Client: The target is a PadR family transcriptional regulator from Mycoplasmatota.

Target sequence: MNTQMKKGIVELCIMKLIQHKKSSTFEILSKMKNLEVSENTIYPILRRLYSDGFLKQEKANNEVGAPRKYYDLTDRGLEQLNLLMGEWEEFTHSVNQILKGENHE

Starting minibinder: SSSEDEREERYDEIYDEADELIDEFEEEAQKRKEAAEGGLSEEELEELEEEIEEELDEMLKEFFKSAREELDNQ

Here is the predicted structure of the unmutated complex.
Amino acid sequence: MNTQMKKGIVELCIMKLIQHKKSSTFEILSKMKNLEVSENTIYPILRRLYSDGFLKQEKANNEVGAPRKYYDLTDRGLEQLNLLMGEWEEFTHSVNQILKGENHE
Amino acid sequence: SSSEDEREERYDEIYDEADELIDEFEEEAQKRKEAAEGGLSEEELEELEEEIEEELDEMLKEFFKSAREELDNQ
């Protein structure tokens, strides 16, 4: 899988994880370890999502140390996620039809 | 707990440092692109951007590797 395809999938995964639950940087990177993608690939994408206005940071109370920062989706972020999910669903559906050898007509 | 929560707090400091490194890198990368703007073809500018992206990737790979090793020594 080439670098550009991986970056698109990483972006989708980051946003979907955050939609499910507000998440810190540490939590996002930890949950994405199963994709065999390293921090040096994931972290710049996460920063770009924030700087482009798809994510917002919120501080949560904590009992120890400084408030921990969590990411949540902005309205723009939710719109982008829905677009990417739709594109992914169409792509994977088409791929699966080819792999199954299915004639739809 | 003193394990995963403590590890997460240590990583928060690492992420702050990573942010500073990326900010400095992006500032210098922008200067490189501006300095080359009048002297390069469109293809050469694309090659410069790919080179810059690879340099960032390498810098962060070394940074995160060193940071993890330092945490493992503590």

Consultant: All structures and changes in binding discussed here are computed predictions, unconfirmed by measurement.

Client: What about Y15->H, I22->E and R68->K in the binder? Y15 lies against target T25, F26, L29 and Y43, I22 against target Y43 and R47, and binder R68 pairs with target E39.

Consultant: This mutant is predicted to be severely damaging. It has no reliable docked position, so contacts cannot identify the cause. The starting design remains the baseline.

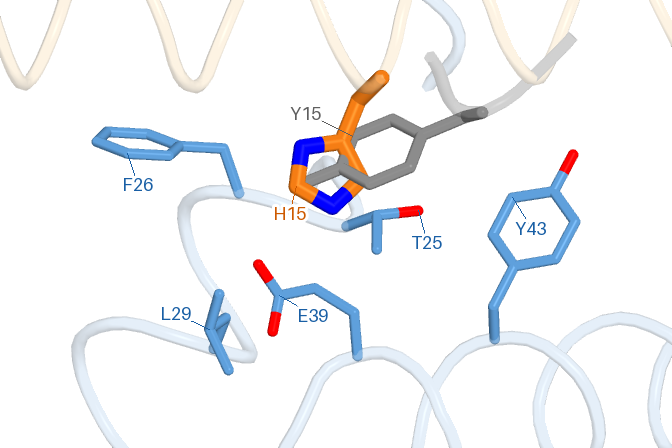
Y15->H near target F26, L29 and Y43, with the old side chain gray, the new one orange and target residues blue. Throughout, dashed lines are the polar contacts of just the one model drawn; a bond that most other predictions lack is treated as absent in the text.

Client: And Y15->H with D12->S and E26->D? Binder D12 and E26 form salt bridges with target R68 and R47, respectively.

Consultant: That is expected to help, and it becomes the baseline. The binder shifts: H15 touches target F26 and hydrogen-bonds to Y43, S12 touches target F26 and hydrogen-bonds to R68, and D26 keeps its bridge. Binder D16 also reaches target A66 and R68. Smaller side chains may allow a better seating, though no replacement can be credited alone.

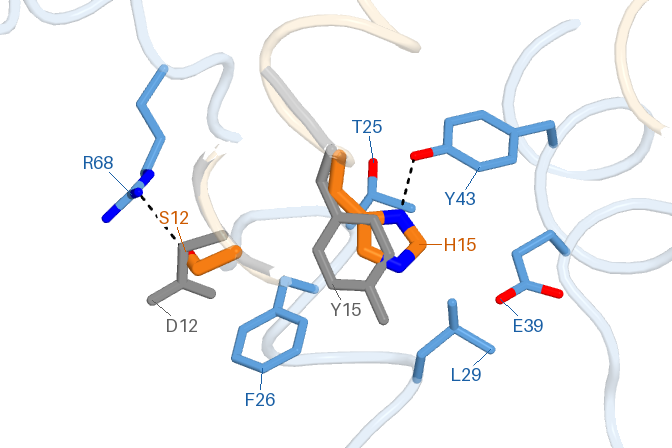
Y15->H and D12->S near target F26, Y43 and R68, with the old binder overlaid on the new pose.

Client: How about E17->F, D26->W and F64->K? E17 grazes target A66, D26 pairs with target R47, and F64, on the binder's second helix, rests on target E39 and Y43.

Consultant: Together they are predicted to destabilize the complex greatly, leaving no trustworthy pose. Giving up both a charge pair and an aromatic contact may be responsible.

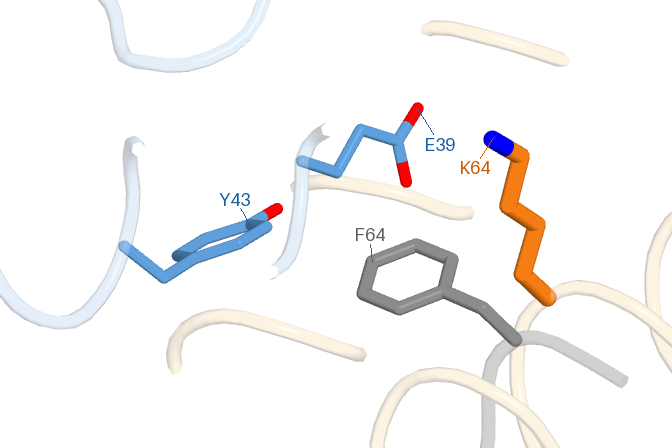
F64->K beside target E39 and Y43.

Client: Y11->M alone? The tyrosine touches target F26 and hydrogen-bonds to target E39.

Consultant: It is predicted to be advantageous and joins the baseline. M11 keeps the contact with target F26 without the hydrogen bond. A flexible, nonpolar chain may fit that ring better, and the hydroxyl appears dispensable.

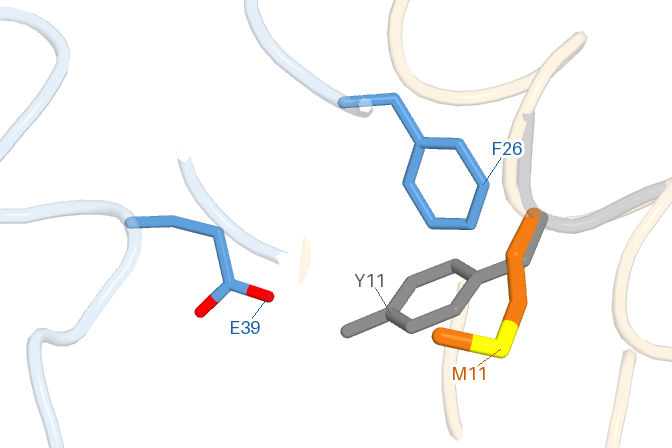
Y11->M beside target F26 and E39.

Client: What does H15->R do? H15 now sits among target F26, E39 and Y43, hydrogen-bonding to Y43.

Consultant: This is expected to be a much weaker binder. R15 gains a salt bridge to target E39 but loses the packing and side-chain hydrogen bond with Y43, while binder E8 and M11 leave target F26. A long, charged chain seems a poor substitute for a ring here.

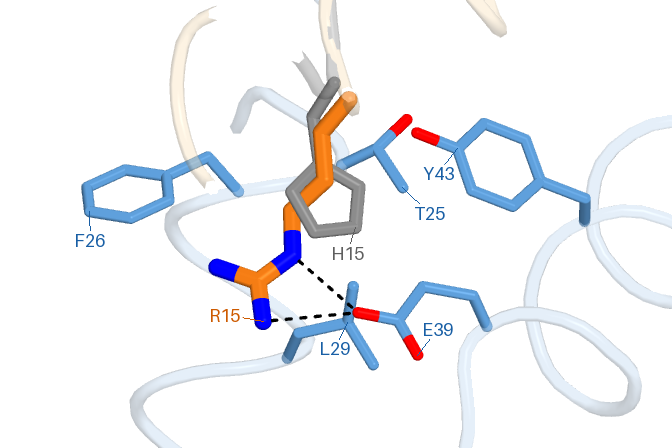
H15->R among target F26, L29, E39 and Y43.

Client: Consider D19->G, D23->E and F64->W. D19 hydrogen-bonds to target T25 and touches K69, D23 bridges target K59 and K69, and F64 lies on target E39 and Y43.

Consultant: The combination is expected to hurt badly. G19 makes a backbone hydrogen bond to target K69, and E23 and W64 keep the old partners, but binder D57 loses its hydrogen bonds to target N40. The larger ring might displace the second helix.

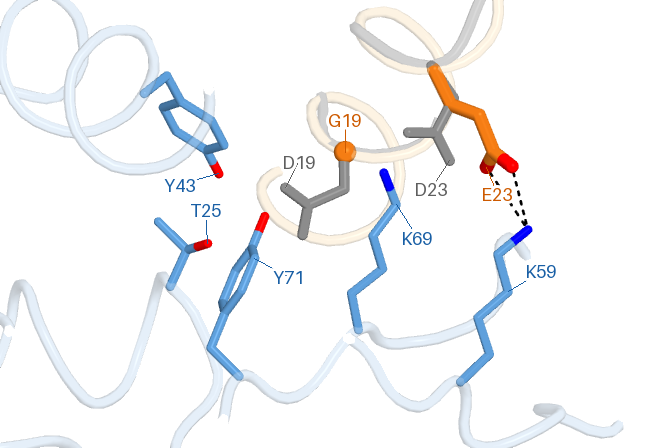
D19->G and D23->E near target T25, K59 and K69.

Client: And E17->N, D19->E and E53->W? E17 and E53 only brush target A66 and R47, respectively, while D19 meets target T25 and K69.

Consultant: They are predicted to destabilize the complex. N17 stays peripheral, E19 adds target Y71 and a bridge to K69, and W53 lies on target R47 and R48. However, binder A18 loses target Y43, suggesting that the added bulk disturbs the central fit.

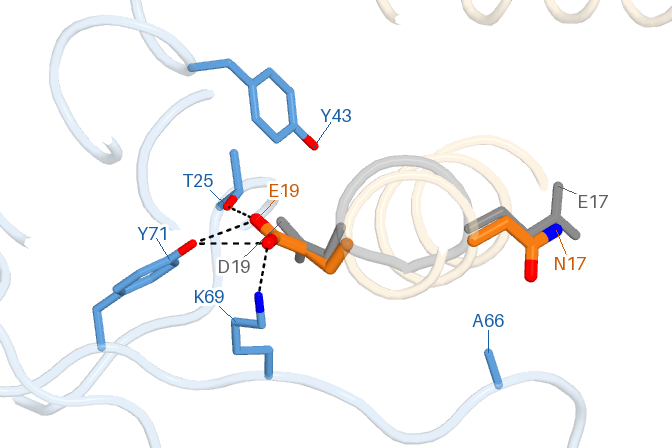
D19->E and E17->N near target T25, A66, K69 and Y71.

Client: What about S12->I, D19->L and L60->I? S12 contacts target F26 and R68, D19 target T25 and K69, and L60 target N40.

Consultant: The mutant is predicted to be highly damaging. All the new side chains find packing, but the hydrogen bonds from positions 12 and 19 disappear, as do the bridges from binder E20 and D23 to target K59. Nonpolar bulk probably compensates poorly on this charged surface.

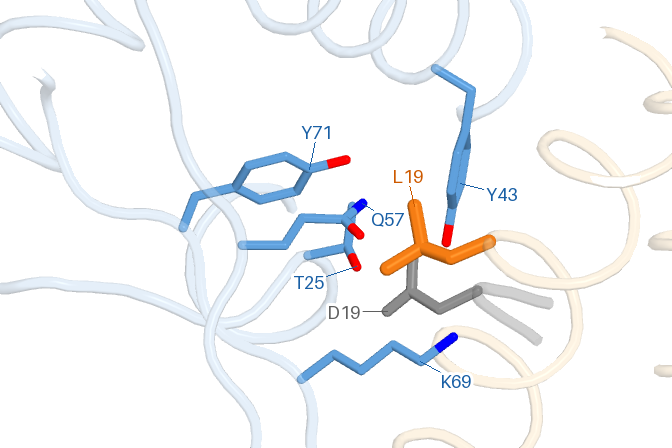
D19->L near target T25, Y43 and K69.

Client: Suppose we combine E17->N, I52->P and F64->R. E17 skims target A66, I52 skims target R47, and F64 covers target E39 and Y43.

Consultant: A far weaker binder is expected. R64 bridges to target E39 and hydrogen-bonds to N40, but binder D57 lets go of that asparagine. P52 has no lasting contact and may distort its helix, so the arginine cannot be blamed alone.

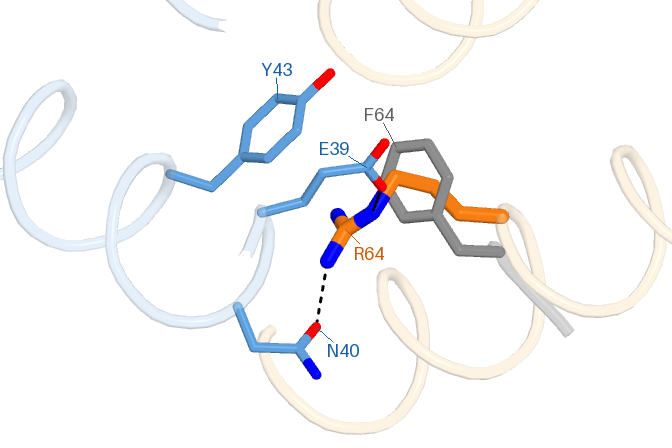
F64->R beside target E39, N40 and Y43.

Client: D19->S, E20->R and L60->R? D19 meets target T25 and K69, E20 bridges target K59 and touches P67, and L60 rests on target N40.

Consultant: These are expected to hurt greatly, and no dependable complex emerges. Trading acids away and adding arginines plausibly clashes with the target's positive residues.

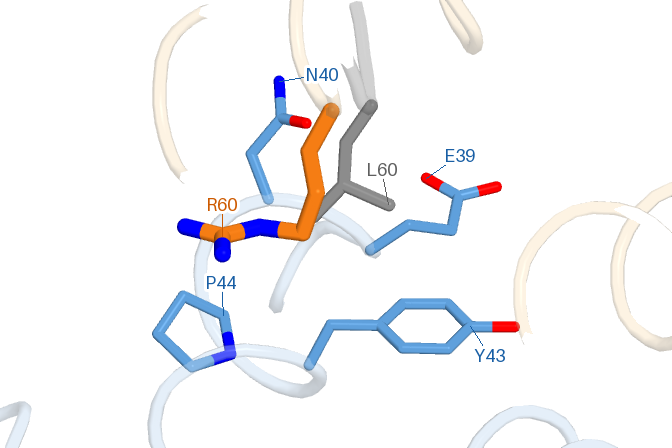
L60->R near target N40, Y43 and P44.

Client: How do E8->Q, D23->A and A29->I fare? E8 touches target F26, D23 bridges target K59 and K69, and A29 has no regular partner.

Consultant: They are predicted to be tolerated without gain, so the baseline stays. Q8, A23 and I29 merely graze target F26, K69 and R47, respectively. The bridges from D23 seem expendable, unless new contacts from binder L56 and L60 to target P44 compensate.

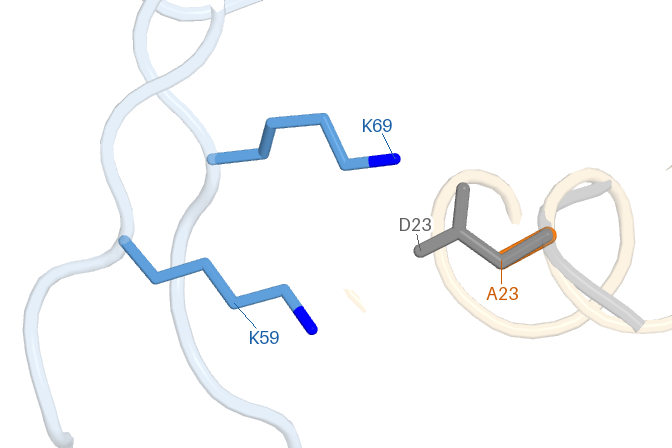
D23->A near target K59 and K69.

Client: What of D19->T, E20->G and D57->K? D19 hydrogen-bonds to target T25, E20 pairs with target K59, and D57 hydrogen-bonds to target N40.

Consultant: That set is predicted to be damaging. T19 touches only target K69, G20 touches nothing consistently, and K57 lies against target P44. Losing these polar links and so much negative charge is a likely cause.

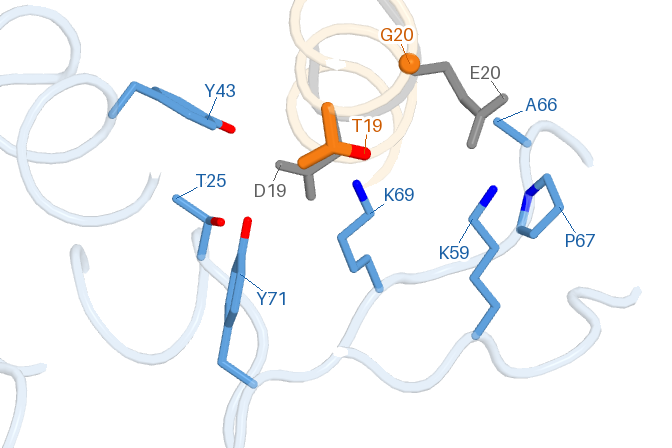
D19->T and E20->G near target T25, K59, P67 and K69.

Client: And E17->I by itself, where the glutamate hardly reaches target A66?

Consultant: It is expected to make little difference and is not kept. Isoleucine hardly reaches it either, so this position probably lies outside the working interface.

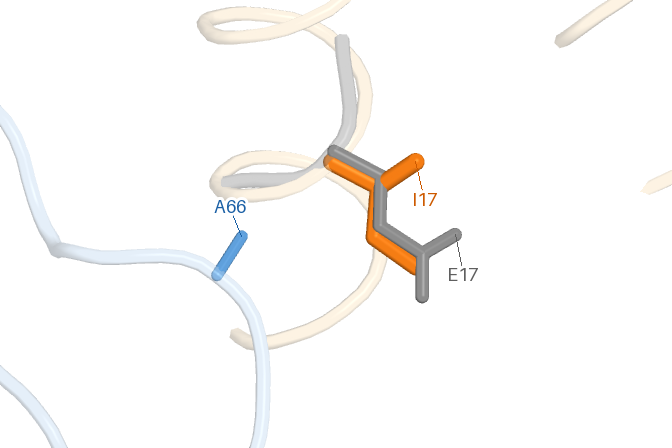
E17->I near target A66.

Client: Take E17->S, L56->F and F64->H. Besides E17's faint contact, L56 leans on target R47, and F64 on target E39 and Y43.

Consultant: This is expected to be a weaker binder. S17 stays marginal, F56 adds target P44, and H64 keeps its neighbours, but binder H15 loses packing with target Y43, and binder D57 releases target N40. The changed rings may reseat the helices unfavorably.

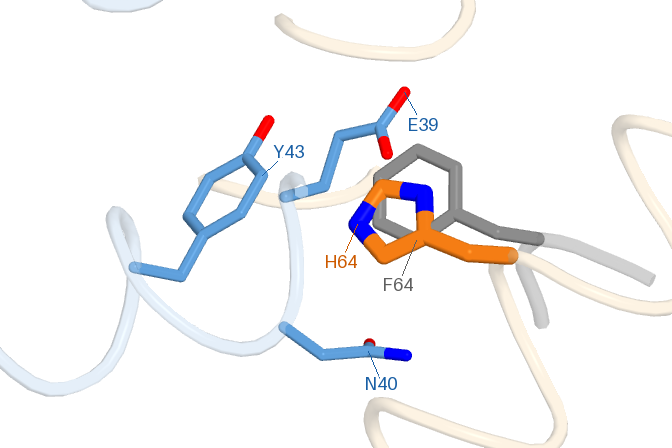
F64->H beside target E39, N40 and Y43.

Client: What about D19->G, I22->E and R68->K? D19 meets target T25 and K69, I22 touches target Y43, and binder R68 currently has no stable partner.

Consultant: They are predicted to stabilize the complex, and all enter the baseline. E22 keeps target Y43 while bridging R47 and K69, G19's backbone bonds to target K69, and K68 pairs with target E39. Glycine may make room for E22 to reach the lysine. Each replacement also appears in a badly ranked mutant, so context evidently matters.

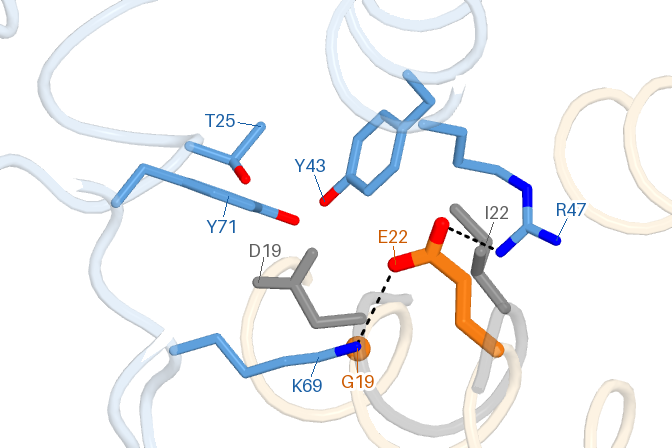
I22->E and D19->G near target Y43, R47 and K69.

Client: And D23->P, L56->I and F64->Y? D23 bridges target K59 and K69, L56 touches target R47, and F64 touches target E39 and Y43.

Consultant: The mutant is predicted to be very damaging, with no credible binding pose. Proline may disrupt the first helix, though the other replacements could contribute.

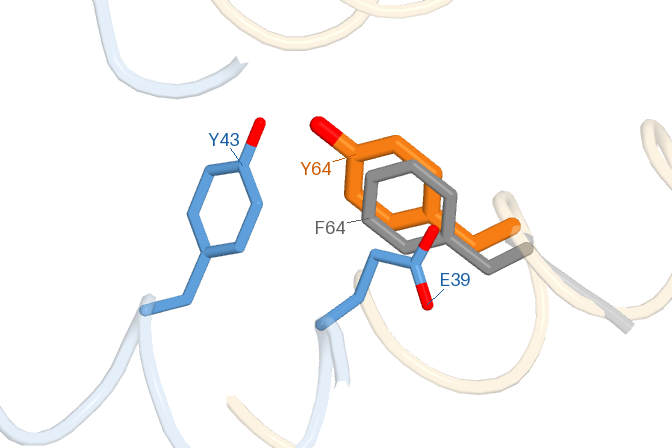
F64->Y near target E39 and Y43, with the mutant overlaid on the baseline's pose.

Client: What if S12->D restores the original residue? S12 touches target F26 and hydrogen-bonds to target R68.

Consultant: It is predicted to be neutral, so serine stays. D12 touches the same ring and forms a salt bridge with target R68, suggesting that either small polar residue serves.

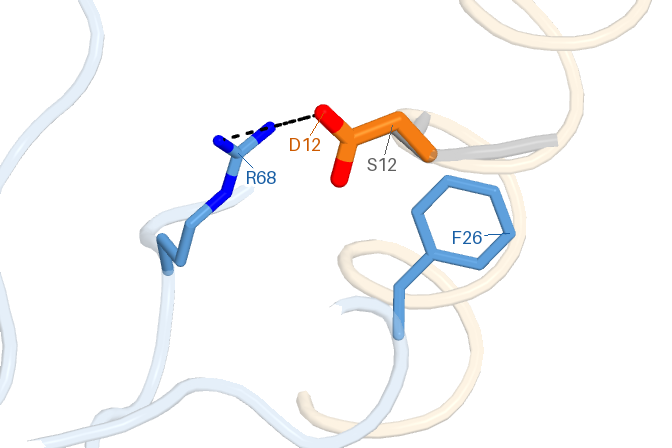
S12->D beside target F26 and R68.

Client: Which design is best overall?

Consultant: The one carrying Y11->M, D12->S, Y15->H, D19->G, I22->E, E26->D and R68->K. It is expected to be a much stronger binder than the start, and its interface is modelled with confidence.

Final sequence: SSSEDEREERMSEIHDEAGELEDEFDEEAQKRKEAAEGGLSEEELEELEEEIEEELDEMLKEFFKSAKEELDNQ

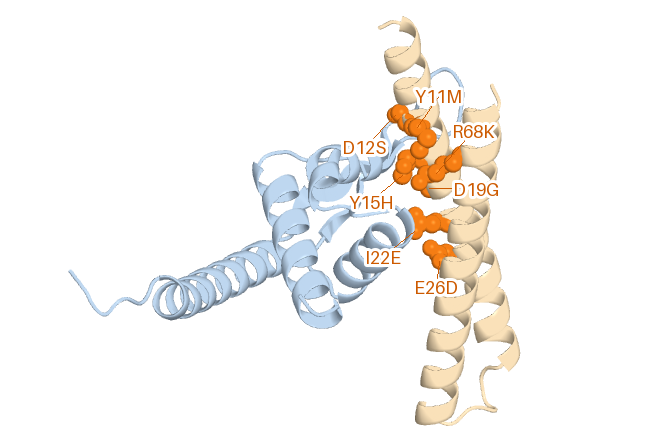
The final complex, with the target pale blue, the binder pale orange and side chains that differ from the start as orange spheres.

Client: So what does this target want from a binder?

Consultant: The predictions favor a close fit around target F26 and Y43, using methionine at binder position 11, a small polar residue at 12, histidine at 15, leucine at 60 and phenylalanine at 64. Every mutant that replaces F64 ranks lower, though always with other changes.

Around that core, they favor acids at binder 16, 22, 26 and 53, facing target R68, K69 and R47, with glycine at 19 alongside E22, and lysine at 68 facing target E39. Binder 17 seems permissive, and the acid at 23 may be optional. The predictions argue against arginine at 15 and, less directly, against bulk at 19, prolines within the helices and positive charge near the target's basic residues.